# Designing a nanobody against Kelch repeat and BTB domain-containing protein 3

The target is Kelch repeat and BTB domain-containing protein 3 from Orchesella cincta, possibly a single domain of it.

Target sequence: MTHKKQANFGAGGGLNEKIFHGKRNSDFVLISENDVEFPCHKGFLNVHSSFFERMFETDCKETQSGKAKLNLSEEGLKAFLDFVYCFKSDFPKEHPRIAVELLEFAHEKQISGLEEAMKELIVGQPHDWMDLIDGVQLFLLSVKLDFEQGYDDVKKAAVKAIKAKRDQLKDSGSLQGAFDV

Starting nanobody, numbered sequentially like the target: EVQLVESGGGLVQPGGSLRLSCAASGVTSSTGGTGWFRQAPGKGREFVATHLGLGSVGRTNYADSVKGRFTISRDNAGNSVYLQMNSLRAEDTAVYYCLFVVIGGGDRGEPEAYWGQGTQVTVSS

Here is the predicted structure of the unmutated complex.
């Protein structure tokens, strides 16, 4: 009977979701680039991220303040936490820009589970899934990482996305409009 | 044939500023993105900044080491990209390479990255 309580704690994404959304006993705060605060739990961050594990083992400004600012958008940070707590990828799947944002973040912070999840997500989509600007952003990311094995398929996905959308520029008559955000 | 020419490099003291320019010629199709990378002696190539879009407004991204000091911009015609480098430090010493991504015109051609030959930036007292 006592192991059922521990197994439920370790087995259920539903329990983790209740902890995350209920914000019970939060002990840390992550902050988006636009200063939106997300109360969270060090224990969940540690399990998924050696970057956070090293941060929490170090006596630094972040551990003393209980806060860390990340270079993620508000939506990106929310989607990051949904993955960490619940292994959800629904929002990045519906928002390709966020998938690309999380891929870059996960690579930079060496969060290999998230990095692999975003690679698989991006590669698994139809070639018309993302718009032109996100396809170019993904292509530039592949150039940034240009000699890493495991990014060839990501580069191919970016090429397919660009090729699917670049002909729309002829019909619209404006390249500038395609890249304004 | 696409050709990229960087300029504006040189010797500068710590705390100084430089403005790099990169002019593209031979581009007959739309360019989708531009950027700057650098390579310090004995090190690999390092991302500095990218700019998606045309003119002074667009989606920009910077390496953490240069945020707040460097500004990427692009002219309205899209054939030139600039890097304004302020508050320069010794660790900014490198060869700086510009990058253009040509997404292709018409129904042919692969998206391709084109690189300049580089311009030396040396920050030394």
């Amino acid at each position: 009977m006592t192991h059922k309580k521990q197994a439920n704690f370790g087995a259920g994404g539903g329990l983790n979701e209740k902890i995350f959304h209920g914000k019970r006993n939060s002990d840390f705060v992550l902050i988006s680039e636009n200063d939106v605060e997300f109360p969270c739990h060090k224990g969940f961050l540690n399990v998924h991220s050696s970057f956070f594990e090293r941060m929490f083992e170090t006596d630094c400004k972040e551990t003393q303040s209980g806060k860390a600012k990340l270079n993620l958008s508000e939506e990106g940070l929310k989607a990051f936490l949904d993955f960490v707590y619940c292994f959800k990828s629904d929002f990045p799947k519906e928002h390709p820009r966020i998938a690309v944002e999380l891929l870059e973040f996960a690579h930079e912070k060496q969060i290999s589970g998230l990095e692999e999840a975003m690679k698989e997500l991006i590669v698994g989509q139809p070639h018309d899934w993302m718009d032109l600007i996100d396809g170019v952003q993904l292509f530039l990311l592949s150039v940034k990482l240009d000699f890493e094995q495991g990014y060839d398929d990501v580069k191919k996905a970016a090429v397919k996305a660009i090729k699917a959308k670049r002909d729309q520029l002829k019909d619209s008559g404006s390249l500038q409009g395609a890249f304004d955000v | 044939e696409v050709q990229l020419v960087e300029s504006g490099g040189g010797l500068v003291q710590p705390g100084g500023s430089l403005r790099l320019s990169c002019a593209a010629s031979g581009v007959t199709s739309s360019t989708g993105g531009t950027g700057w990378f650098r390579q310090a002696p004995g090190k690999g190539r390092e991302f500095v900044a990218t700019h998606l879009g045309l003119g002074s407004v667009g989606r920009t991204n910077y390496a953490d080491s240069v945020k707040g000091r460097f500004t990427i911009s692009r002219d309205n015609a899209g054939n030139s990209v600039y890097l304004q480098m302020n508050s320069l430090r010794a660790e900014d010493t490198a060869v700086y390479y510009c990058l253009f991504v040509v997404i292709g015109g018409g129904d042919r051609g692969e998206p391709e990255a084109y690189w300049g030959q580089g311009t030396q930036v040396t920050v030394s007292s």

All structures and effects described here are computed from models of the interface, not measured.

## CDR1 and the neighbouring loops

What happens when the starting nanobody takes G32→S in CDR1, L52→F and L54→I in CDR2, and I103→P in CDR3?

Result: Predicted binding is much weaker. The variant cannot be placed reliably, so its contacts are unknown. In the parent, I103 rests against target L132, I162 and F179, and its backbone hydrogen-bonds to target R166. Proline restricts the backbone and might disturb this arrangement, though any of the edits could contribute.

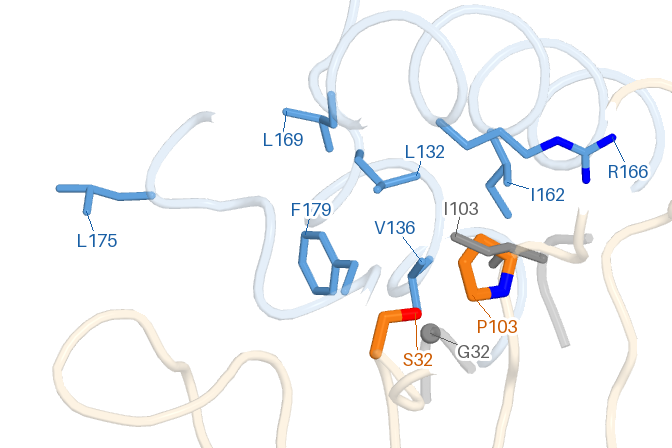
I103→P and G32→S near target L132, I162, R166 and F179, with old side chains gray, new ones orange and target residues blue. Throughout, dashed lines are the polar contacts of just the one model drawn; only those that persist from model to model count as bonds in the text.

How does the parent respond to G32→E, L54→T and, in CDR3, L99→F?

Result: The variant is predicted to bind more weakly. E32 reaches target L175, T54 exchanges leucine's packing against target Q176 for a backbone hydrogen bond, and F99 still meets target L140. Binder S30, T50 and R59 lose packing contacts, which may outweigh the gains.

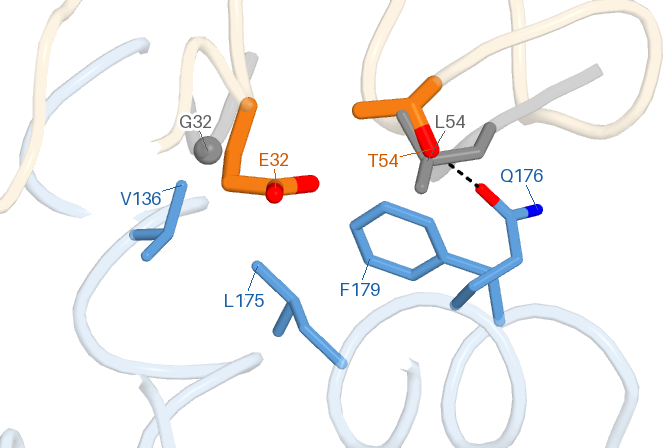
G32→E and L54→T beside target V136, L175, Q176 and F179.

What about S30→Y in CDR1, R59→Y in CDR2 and G106→R in CDR3?

Result: Predicted binding is essentially unchanged, and the parent stays. In a shifted pose, Y30 leaves target L175 for L169, K170 and A178, while R106 only grazes the target. Y59 gives up arginine's salt bridge to target D134 but also escapes the like charge of target R97. Gains and losses may cancel.

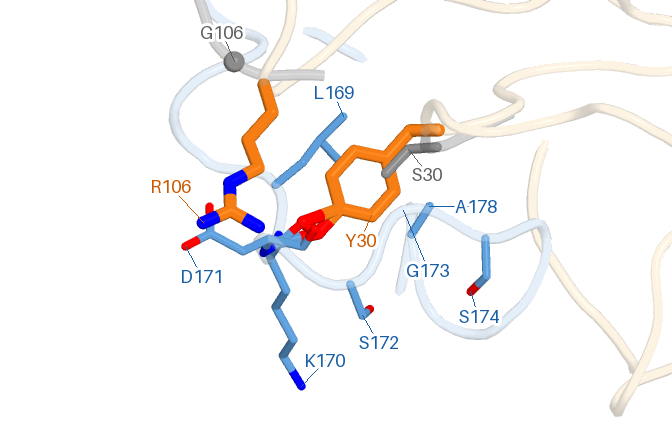
S30→Y and G106→R near target L169, K170, D171 and A178.

What follows from G32→T and G33→F in CDR1, with G109→Q and E112→L in CDR3?

Result: The set is predicted to be severely damaging, and no dependable pose emerges. Both CDR1 glycines sit beside target V136 in the parent, where there may be little room for branched or aromatic side chains. The CDR3 edits cannot be ruled out.

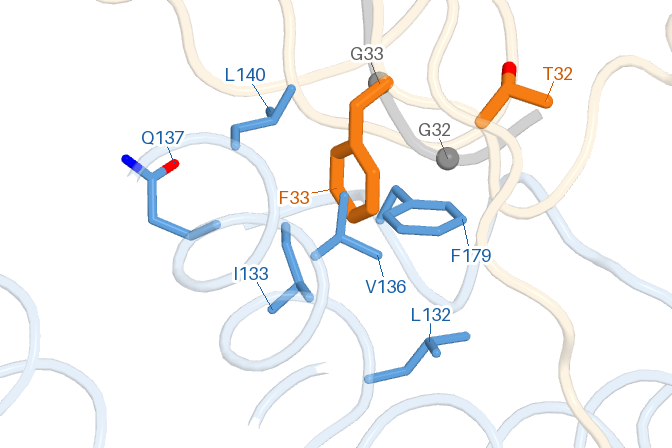
G33→F and G32→T laid onto the parent's pose, near target V136, L140 and F179.

## CDR3 and the target's K163 and R166

What do the CDR3 edits G105→L, G106→S and E110→R do?

Result: Predicted binding is reduced. L105 finds new contacts with target R166, K170 and L175, and S106 has no steady partner. R110 removes the salt bridge to target K163 and puts positive charge near both K163 and R166, a plausible cost.

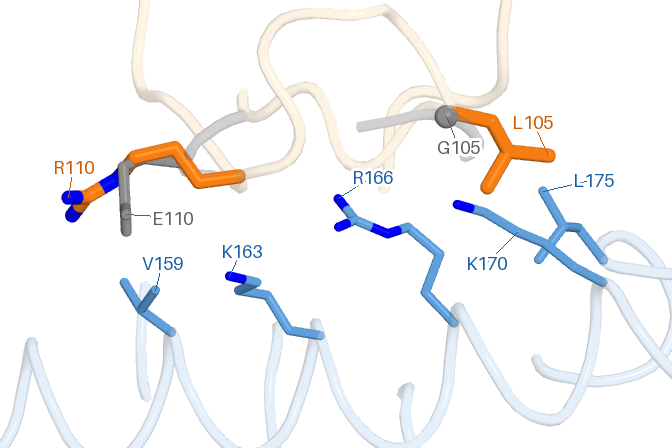
G105→L and E110→R near target K163, R166, K170 and L175.

How does the nanobody fare with R59→F, D107→E and E110→S?

Result: It is predicted to bind more weakly. F59 meets target V181 instead of I133 and D134, and E107 makes no lasting contact. S110 still hydrogen-bonds to target K163, but a neutral hydroxyl is probably a poor substitute for the carboxylate.

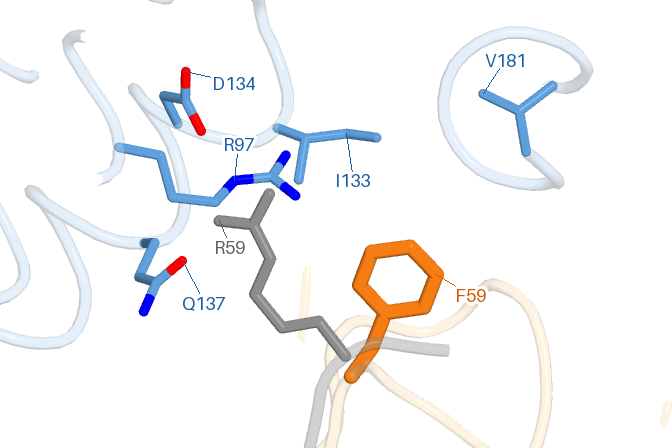
R59→F with target R97, I133, D134, Q137 and V181.

What is the effect of S30→A, L52→M, R59→S and E110→L?

Result: Predicted binding is weaker. The pose moves, A30 loses target L175, and M52 trades target L140 for V136. S59 and L110 cannot form the salt bridges to target D134 and K163. Since the variant with Y59 tolerates losing the former, the K163 pairing looks the more important.

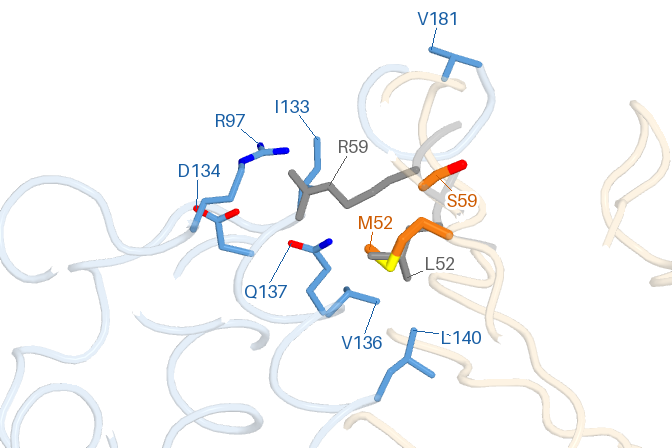
L52→M and R59→S near target I133, D134, V136 and L140.

Where do G106→R, D107→Y and P111→I in CDR3 lead?

Result: The variant is predicted to bind far more weakly, with no trustworthy placement. The parent's P111 nestles against target V159, I162 and K163, while G106 and D107 only skim the surface. R106 also appears in a tolerated variant, so suspicion falls more on the other edits or their combination.

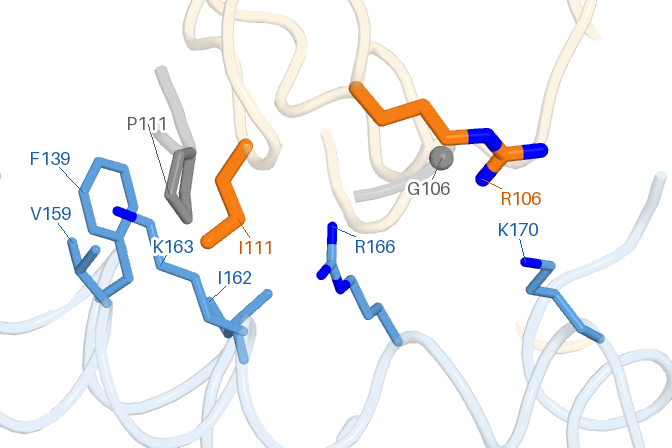
P111→I and G106→R near target V159, I162, K163 and R166.

And S30→F, R59→L and P111→L?

Result: Predicted binding is greatly reduced, and the model settles on no pose. L59 cannot pair with target D134, and leucine may fit poorly where P111 meets target V159 and I162. Without new contacts to inspect, the cause remains open.

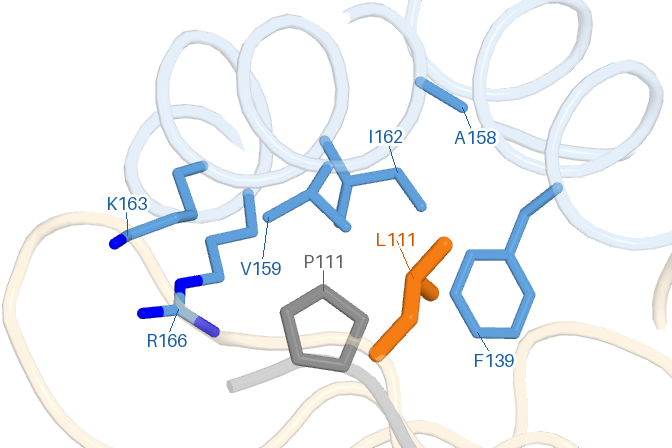
P111→L laid onto the parent's pose, beside target F139, V159, I162 and K163.

## The target's nonpolar face around I133 and L140

What comes of G53→I in CDR2, with L99→R and D107→H in CDR3?

Result: These edits are predicted to be highly damaging and leave the pose uncertain. The parent's L99 lies against target L140, so arginine would bring a charge onto a nonpolar surface. That could be costly, although no variant tests it alone.

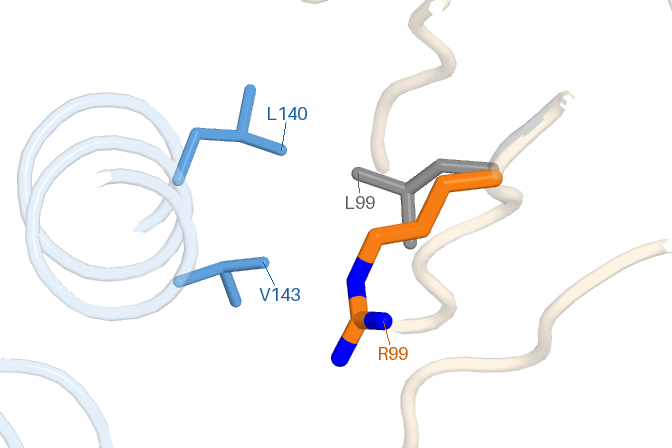
L99→R laid onto the parent's pose, next to target L140 and V143.

How do L52→F, I103→L and G109→K compare with the parent?

Result: Predicted binding is weaker. F52 adds target V136 to leucine's contacts, and K109 keeps the backbone hydrogen bond to target R166. However, L103 loses target L132, and binder S30 and T50 lose their packing. Even nonpolar substitutions may loosen the fit.

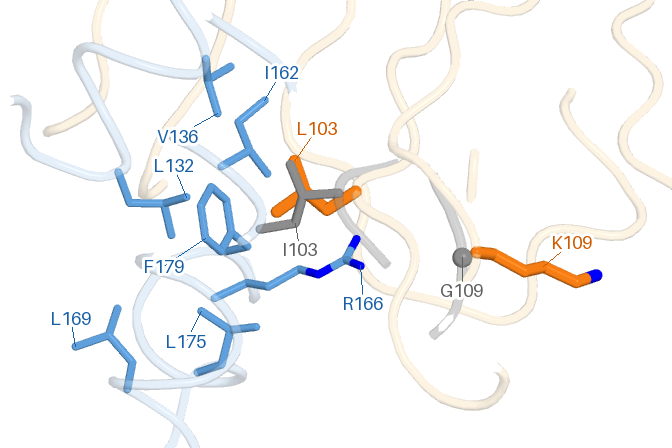
I103→L and G109→K near target L132, I162, R166 and F179.

What changes with G53→N and G55→L in CDR2, plus P111→V?

Result: The variant is predicted to bind more tightly and becomes the parent. Where glycine had no steady contact, L55 reaches target I133, Q168 and L169. The pose shifts, also bringing binder L54 and V57 onto target I133, while N53 has no regular partner.

V111 keeps target V159 and I162 and exchanges K163 for F139. Valine is smaller than the isoleucine and leucine tried here, which may suit the space. Broader nonpolar coverage probably helps, but the credit belongs to the set.

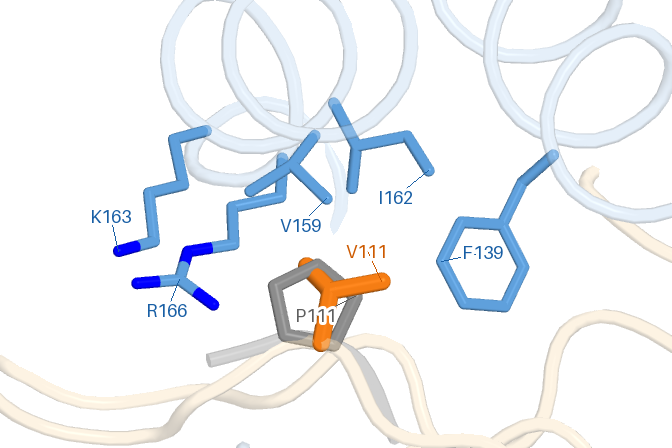
P111→V among target F139, V159, I162, K163 and R166.

## CDR1 and CDR3 around the target's R166 and L169

How does this parent respond to S29→D and S30→L in CDR1, with G104→E and A113→F in CDR3?

Result: Predicted binding is much weaker. L30 meets target L175, E104 forms a salt bridge with target K170, F113 stays on target F139, and D29 has no stable contact. Meanwhile the pose shifts, and binder L55, I103 and V111 lose target L169, V136 and F139, respectively. New contacts at the edge seem not to repay these losses.

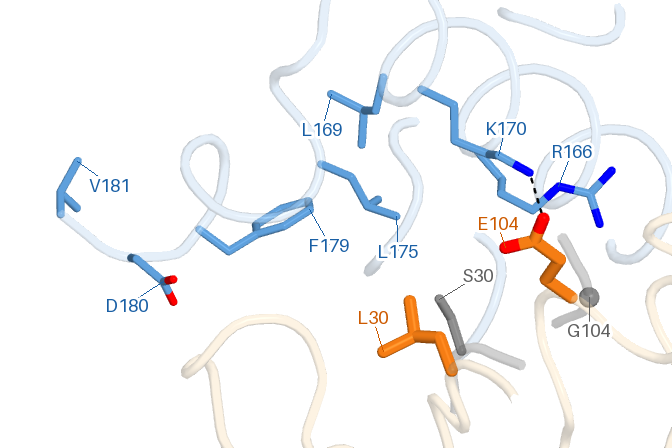
S30→L and G104→E near target R166, L169, K170 and L175.

What about S29→D, S30→V and T31→I in CDR1, with G109→P?

Result: Predicted binding is improved, and this variant is carried forward. V30 settles against target L169, which serine only brushed, while D29 and I31 make little or no contact. P109 loses glycine's backbone hydrogen bond to target R166, as does binder I103, but G104 and G106 now form such bonds. Proline may steady this loop shape, though its effect cannot be separated from the other edits.

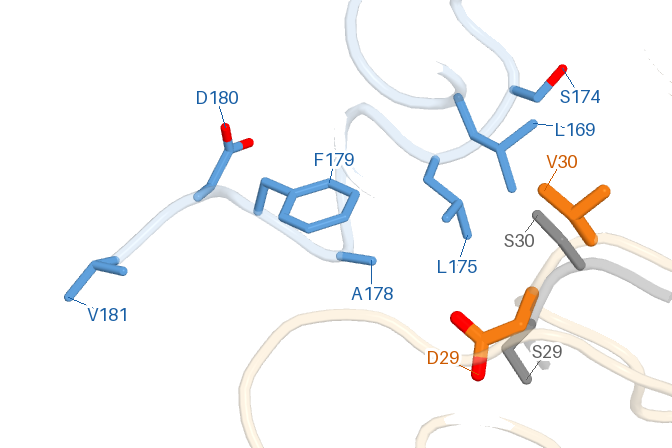
S30→V and S29→D near target L169, L175, A178 and D180.

What do G33→A, L52→I and A113→M do to this parent?

Result: They are predicted to be tolerated, with no clear gain, so the parent is kept. A33 reaches target L140, I52 preserves leucine's contacts, and M113 extends from target F139 to V143. Binder R45 loses target F147 and L55 loses target I133, perhaps offsetting those additions.

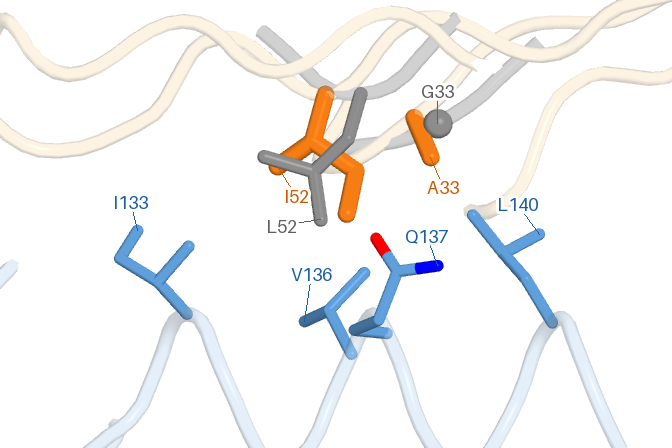
L52→I and G33→A beside target I133, V136, Q137 and L140.

## The whole interface

The best design overall carries G53→N, G55→L and P111→V, followed by S29→D, S30→V, T31→I and G109→P. It is predicted to bind more tightly than the starting nanobody, with a confidently modelled interface.

Final sequence: EVQLVESGGGLVQPGGSLRLSCAASGVTDVIGGTGWFRQAPGKGREFVATHLNLLSVGRTNYADSVKGRFTISRDNAGNSVYLQMNSLRAEDTAVYYCLFVVIGGGDRPEVEAYWGQGTQVTVSS

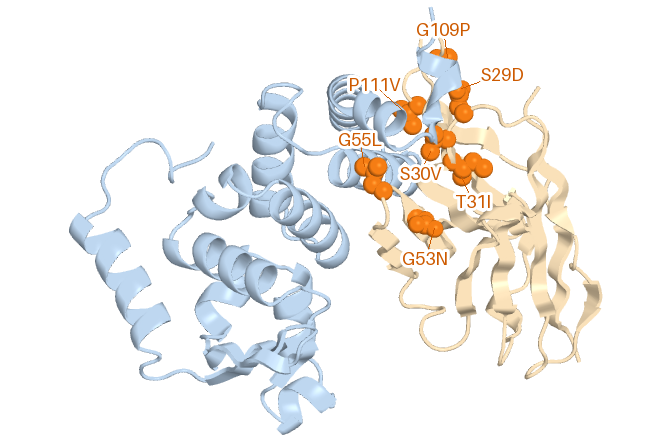
The final complex, with the target pale blue, the binder pale orange and side chains that differ from the start as orange spheres.

The predictions favor aliphatic side chains across the target's nonpolar helical surface. Binder L52, L54, L55 and V57 gather around target I133, while V30, L55 and I103 cover target L169. Binder V101 meets target F139 and L140, and a compact V111 fits against target F139, V159 and I162. Framework residues F37, R45, F47 and W115, never edited, extend the interface over target V143, K144 and F147.

At the target's basic patch, the predictions favor an acidic residue at binder position 110 to pair with K163, and glycines at 104 and 106 whose backbones hydrogen-bond to R166. The salt bridge from binder R59 to target D134 appears more negotiable.

Variants that replace binder G32, I103 or E110, put a charge at 99, or add bulk at 33 or beyond valine at 111 all have weaker predicted binding. Because edits always come in groups, these are cautions about likely causes. Added contacts appear to help only when the central nonpolar fit and the K163 pairing survive.